Side-chain replacements in a nanobody against RsfS

A tryptophan on a β-strand marked the binding site on RsfS, the bacterial ribosomal silencing factor. Around it lay hydrophobic side chains from strands and helices, along with several acidic residues.

Target sequence: MARTIANVLEDKKGEDILLLDIRELTDFTDYFVICSGTSDRMLKALADEVLERVRTMHGMKGRVEGLPQDGWLLIDYVDVVVHLFSPDRRDYYRLEELWGKGKVLLRLQ

Starting nanobody: QVQLQESGGGLVQAGGSLRLSCAASGYTSGIRLMAWYRQAPGKEREFVAAIIGERIALYADSVKGRFTISRDNAKNTVYLQMNSLKPEDTAVYYCAAVQARNGIPTWYWGQGTQVTVSS

The two are predicted to dock like this:
Amino acid sequence: MARTIANVLEDKKGEDILLLDIRELTDFTDYFVICSGTSDRMLKALADEVLERVRTMHGMKGRVEGLPQDGWLLIDYVDVVVHLFSPDRRDYYRLEELWGKGKVLLRLQ
Amino acid sequence: QVQLQESGGGLVQAGGSLRLSCAASGYTSGIRLMAWYRQAPGKEREFVAAIIGERIALYADSVKGRFTISRDNAKNTVYLQMNSLKPEDTAVYYCAAVQARNGIPTWYWGQGTQVTVSS
């Protein structure tokens, strides 16, 4: 599921896509998929595409937290958490610093 | 603006327990992550634990299995339950929060609370 989400984000023109295996860091989830969008409209489009494709392919709804205008959305699939960030601000949220010791499985520019 | 207020620090014997609390006040909408950091005298501030939402927790290796982070979003409060305390856990513990609002990330820090573990 996590690689499928990363591919969906790439196909929908998401930027700086990162798939992290964090199973050694936490017991509460297995993977982070991190992606940046170019605008609030792009963040909504990315989120909507992931939600549709995962529902169609895996039958999972996901729990959404946040709004596109917040500049940080997440979609919680329990074993996979998708993080969507506004552009050029991703480093300021420091998510990669905190969980960056996880194993990088995929990085797409 | 977000203001963070820590409480629950104090002096405890090695092997003991403390529970830290950090209450967020002000405009708290958009807080996605809350965390605890600590700084011992003469050392750099180090990560202790973080939580995204109410569920996804991360711990430093040095505290894993002994400390538990939890969060009550309804009260805008994060907790750190510290068990099996060791003298090396002695530090000022800082609460941190990350607010995502209008695409502008903001990190907020509390004033810190002292934890002292004696043998």

All structures and outcomes reported here were computed from a structural model, and although plausible, none was verified by experiment. Residues were numbered sequentially along each chain, not by an antibody scheme. Each trial was made on the template, meaning the best design so far, and compared with it.

Trial 1. R55->W in CDR2 with N102->K in CDR3 was predicted to bind worse. Binder R55 had formed a salt bridge with target D76 and hydrogen bonds to the target backbone at F28 and V78, whereas binder N102 had only grazed the surface. The variant could not be placed reliably. Loss of the arginine was a plausible cause, but the two replacements were not separated.

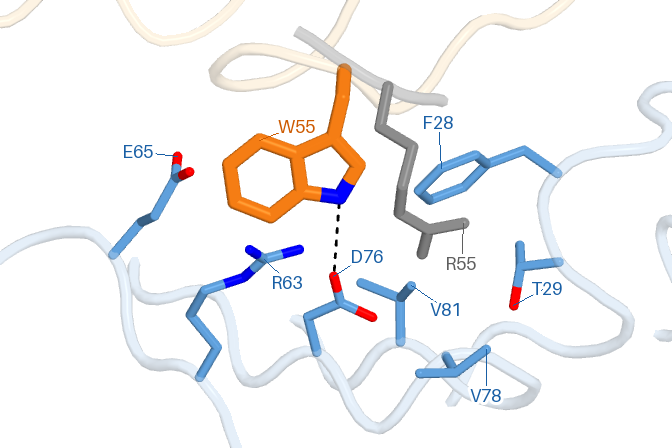
R55->W near target F28, D76 and V78, with the old side chain gray, the new one orange and target residues blue. Throughout, dashed lines are the polar contacts of just the one model drawn; the text follows the consensus of the predictions, so the two can differ.

Trial 2. A50->V with R55->H, both in CDR2, came out behind in the prediction. Binder A50 had lightly touched target L98 and W99, and the variant gave no dependable structure. Histidine, shorter than arginine and mostly neutral, probably could not sustain the bridge to target D76, although the valine may also have contributed.

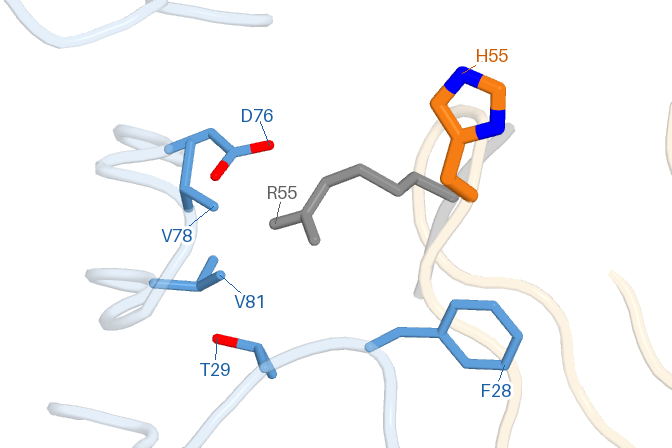
R55->H, laid onto the earlier pose, near target F28, D76 and V78.

Trial 3. I56->V in CDR2 was predicted to bind far better, and the variant became the template. The isoleucine had rested against target F32 and V81, while the valine, one carbon smaller, met target T29 and F32. Binder R32 and I52 also reached target L74, and binder E54 gained a salt bridge with target R63. The smaller side chain may have let the neighboring residues settle closer to the target's strands.

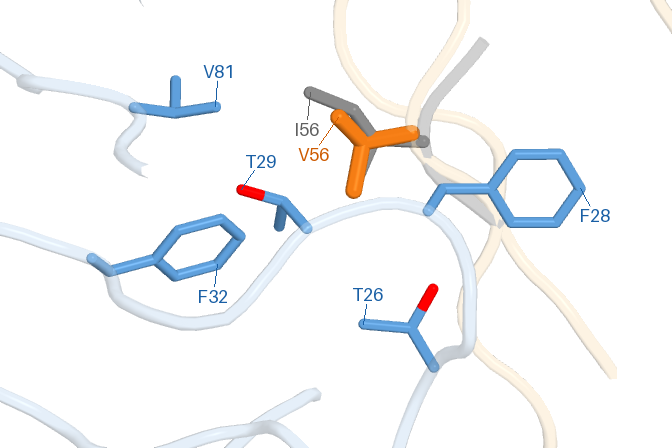
I56->V beside target T29, F32 and V81.

Trial 4. I52->L in CDR2 was computed to be unfavorable. Leucine kept the contacts with target F32, L74 and W99 and added target W72 and H83. However, binder L33 parted from target W72, binder L58 left target T26, and binder E54 lost its backbone hydrogen bond to target E65. Moving the branch point apparently bought local packing at the neighbors' expense.

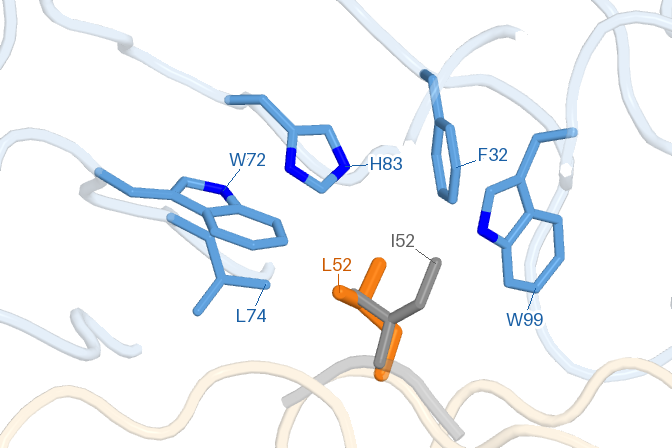
I52->L among target F32, W72, L74, H83 and W99.

Trial 5. R101->A with G103->L, both in CDR3, came out far behind in the prediction. Binder G103 had made backbone-to-backbone hydrogen bonds with target Q69 and D70, whereas the leucine merely brushed target R89. Binder position 101 made only marginal contact before and after. Packing against target L74 and R94 was also lost, and a new backbone hydrogen bond from binder Q99 to target Y93 evidently did not compensate.

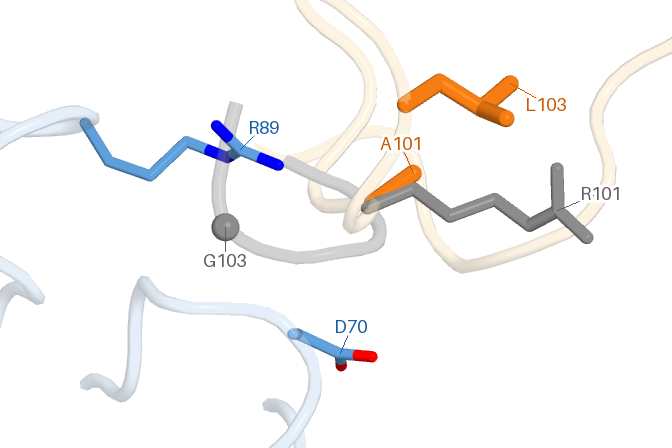
G103->L and R101->A near target D70 and R89, with the old binder laid onto the new pose.

Trial 6. A57->Y in CDR2 was expected to hurt severely. The alanine had lain against target F28, with a backbone hydrogen bond to target T26. No trustworthy arrangement emerged for the variant, so crowding of that target loop by the large ring remained an inference.

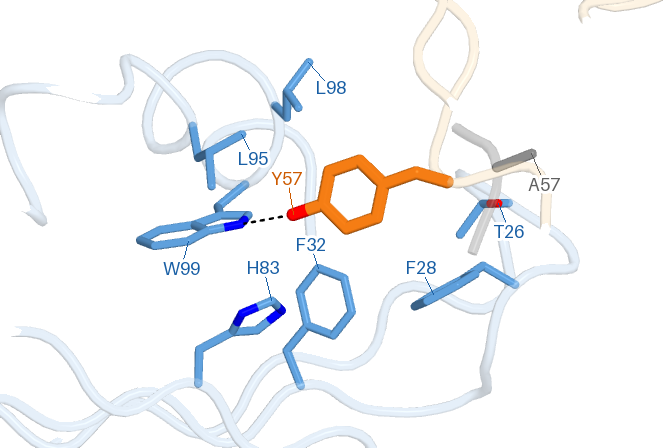
A57->Y with target T26, F28, F32 and W99.

Trial 7. G103->L alone was predicted to bind worse. The backbone bonds to target Q69 and D70 again disappeared, leaving a glancing contact with target D88, although binder W107 gained packing against target L95. Glycine probably allowed a close approach or a backbone shape that leucine could not match.

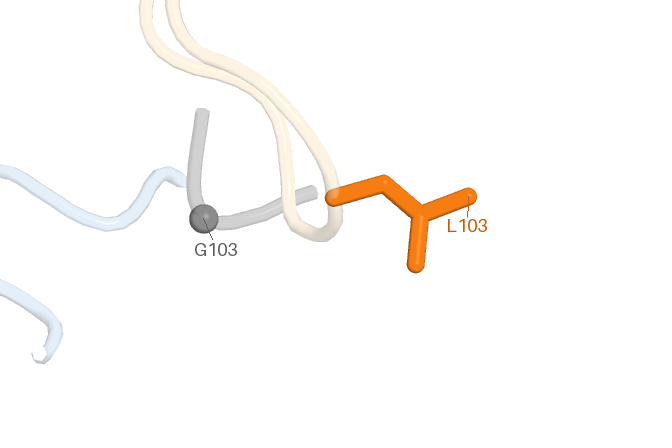
G103->L, with the old binder laid onto the new pose and no target residue near enough to draw.

Trial 8. R101->A alone was computed to be unfavorable. Both side chains only skimmed target D70, so direct contacts did not explain the result. The effect may have been indirect: binder G103 traded its bond with target D70 for one with target S86, and binder R32 and I52 left target L74. Each half of trial 5 thus carried a predicted cost, smaller than that of the pair.

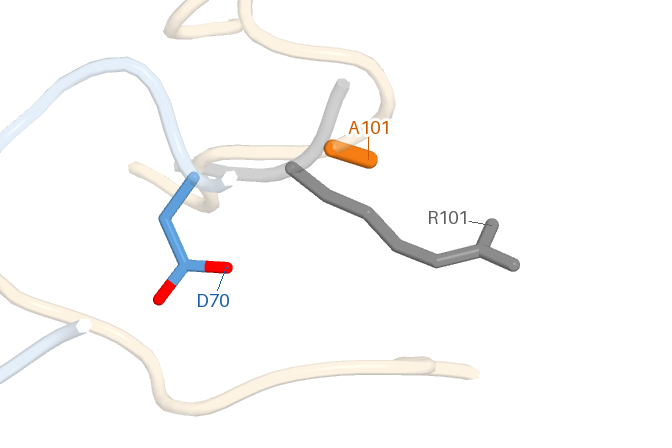
R101->A beside target D70.

Trial 9. L58->D in CDR2 with R101->K in CDR3 was predicted to bind far worse. Binder L58 had packed against target T26 and W99, and the variant's placement was uncertain. A carboxylate in that largely hydrophobic spot seemed the likelier problem, since lysine preserved the charge at binder position 101, but neither replacement was tested alone.

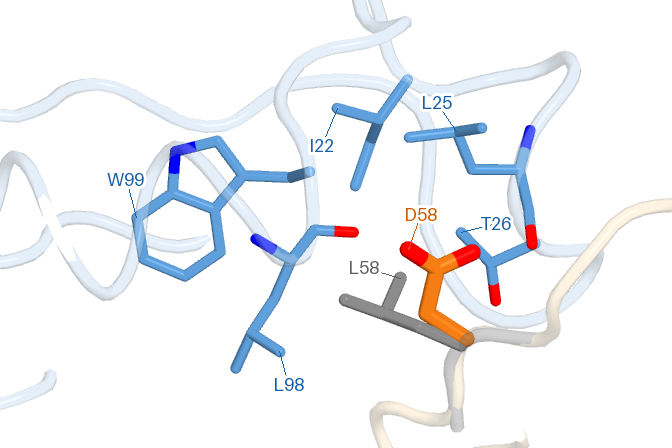
L58->D, laid onto the earlier pose, near target L25, T26, L98 and W99.

Trial 10. The CDR3 pair G103->L and I104->K came out behind in the prediction. Leucine once more lacked the glycine's bonds to target Q69 and D70. Binder I104 had lain at the fringe of target D70 and R89, and the lysine found no lasting partner. The result resembled that of G103->L alone, with no sign of rescue by the added charge.

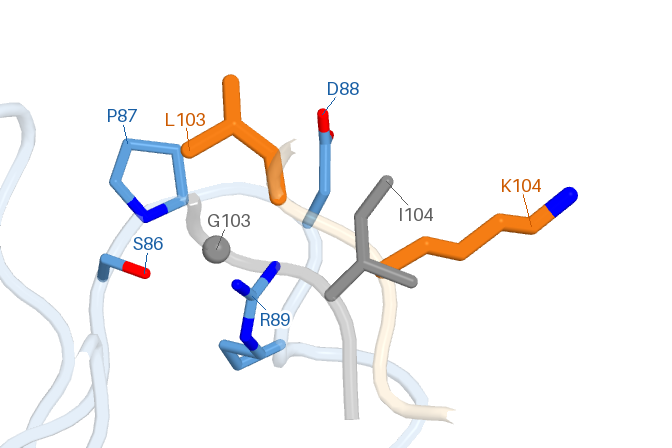
G103->L and I104->K near target D88 and R89, with the old binder laid onto the new pose.

Trial 11. R32->F in CDR1 was expected to hurt. Phenylalanine retained the packing against target W72 and L74 and added target E65 and G66. It could not reproduce the arginine's salt bridge with target D70 or its hydrogen bond to the backbone of target W72, and binder I52 lost touch with target L74. The polar bonds appeared to be worth more than the extra packing.

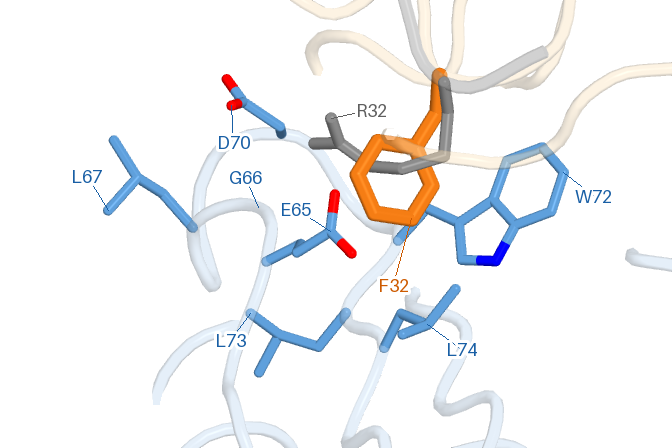
R32->F among target E65, G66, D70, W72 and L74.

Trial 12. G53->H in CDR2 was computed to be strongly unfavorable. The glycine had sat just within reach of target E65 and L74, and the variant yielded no reliable complex. There may have been no room for a ring against the strands, or the loop may have needed glycine's flexibility.

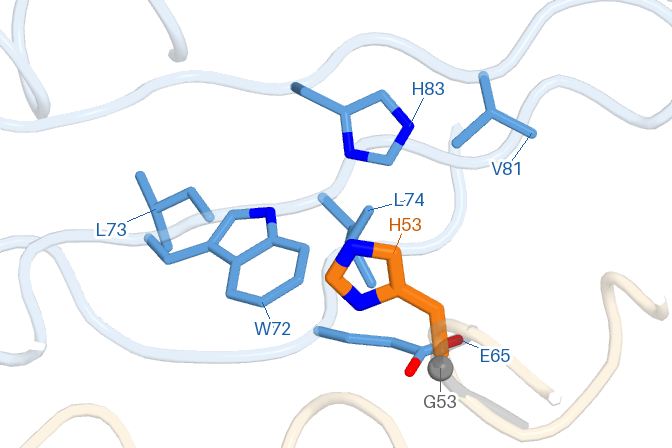
G53->H, laid onto the earlier pose, near target E65, W72 and L74.

Trial 13. A57->P in CDR2 with P105->I in CDR3 came out far ahead in the prediction, and both joined V56 in the template. Binder P57 kept the alanine's backbone hydrogen bond to target T26 and its contact with target F28. Binder P105 had leaned on target R89, whereas the isoleucine reached the hydrophobic target residues F85 and L95. Binder W107 also gained packing against target D91 and L95 and a hydrogen bond to the backbone of D91. Better burial of CDR3 and a stiffer CDR2 were both reasonable explanations, and the credit could not be divided.

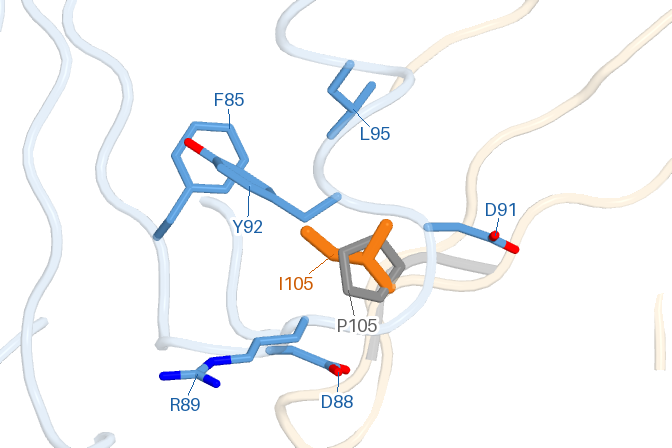
P105->I among target F85, R89, D91 and L95.

Trial 14. I104->Y in CDR3 was predicted to be harmless but brought no gain, and the template stayed unchanged. Isoleucine had made faint contact with target D70, D88 and R90, and tyrosine did so only with D70. This peripheral position seemed to tolerate a ring, although binder W107 lost its hydrogen bond to target D91.

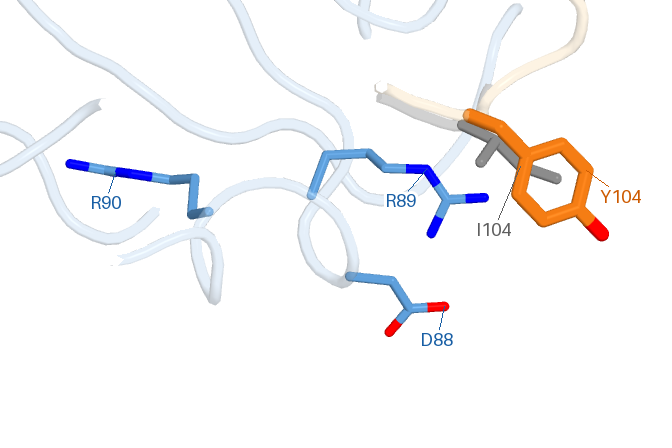
I104->Y near target D88, R89 and R90.

Trial 15. R55->Y in CDR2 was predicted to bind worse. Tyrosine lay against target R63 and D76 and hydrogen-bonded to the latter, but gave up the salt bridge and the bonds to the target backbone at F28 and V78. Binder V56 also lost its packing against target T29 and F32. This single replacement supported the inference from trials 1 and 2 that the site preferred arginine's charge and multiple hydrogen-bond donors.

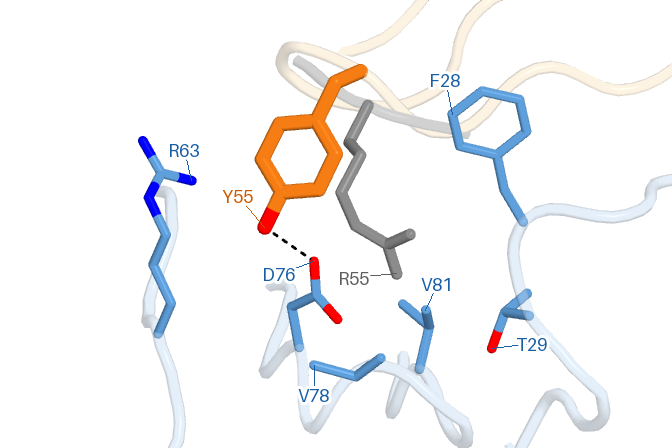
R55->Y near target F28, R63, D76 and V78.

Trial 16. A50->D in CDR2 was expected to hurt greatly. Alanine had just reached target L98, whereas aspartate held no consistent contact. The binder shifted, separating its R32 from target L74 and breaking the backbone hydrogen bond from its E54 to target E65. The cost of burying a charge beside a hydrophobic helix may have driven the movement.

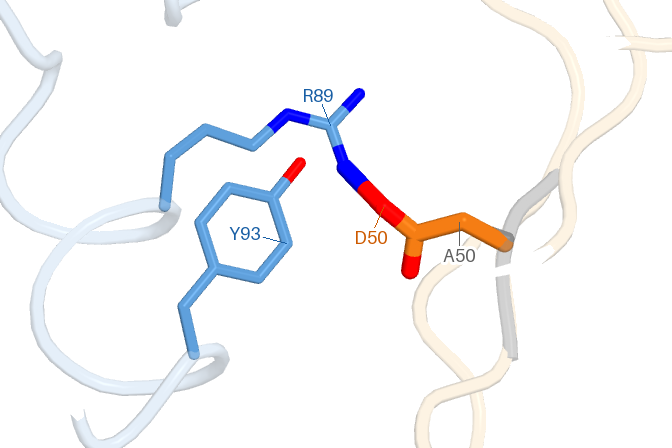
A50->D with target R89 and Y93, the old binder laid onto the new pose.

The best design was that of trial 13, carrying I56->V, A57->P and P105->I. It was predicted to bind far better than the starting nanobody, and its interface was modelled with confidence.

Final sequence: QVQLQESGGGLVQAGGSLRLSCAASGYTSGIRLMAWYRQAPGKEREFVAAIIGERVPLYADSVKGRFTISRDNAKNTVYLQMNSLKPEDTAVYYCAAVQARNGIITWYWGQGTQVTVSS

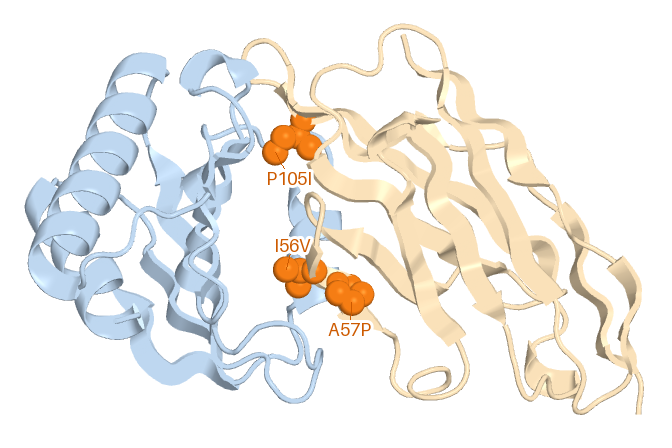
The final complex, with the target pale blue, the binder pale orange and side chains that differ from the start as orange spheres.

Overall, the predictions favored a binder that covered the hydrophobic face of RsfS and paired charges with its polar rim. Binder L33, I52 and L58 together covered target F32, W72, L74, L98 and W99, while binder R32, E54 and R55 formed salt bridges with target D70, R63 and D76, respectively. In CDR2, the preferred shapes were isoleucine at 52, valine at 56 and a compact residue at 57. Proline there was favored together with isoleucine at 105, which lay against target F85 and L95, with binder W107 on the adjoining helix. CDR3 also fared best with arginine at 101 and glycine at 103, whose backbones bonded to the target's Q69 and D70 segment. The predictions argued against aromatic rings in place of binder R32 or R55, bulky side chains at 53, 57 or 103, and an acidic residue at 50 or, less certainly, at 58.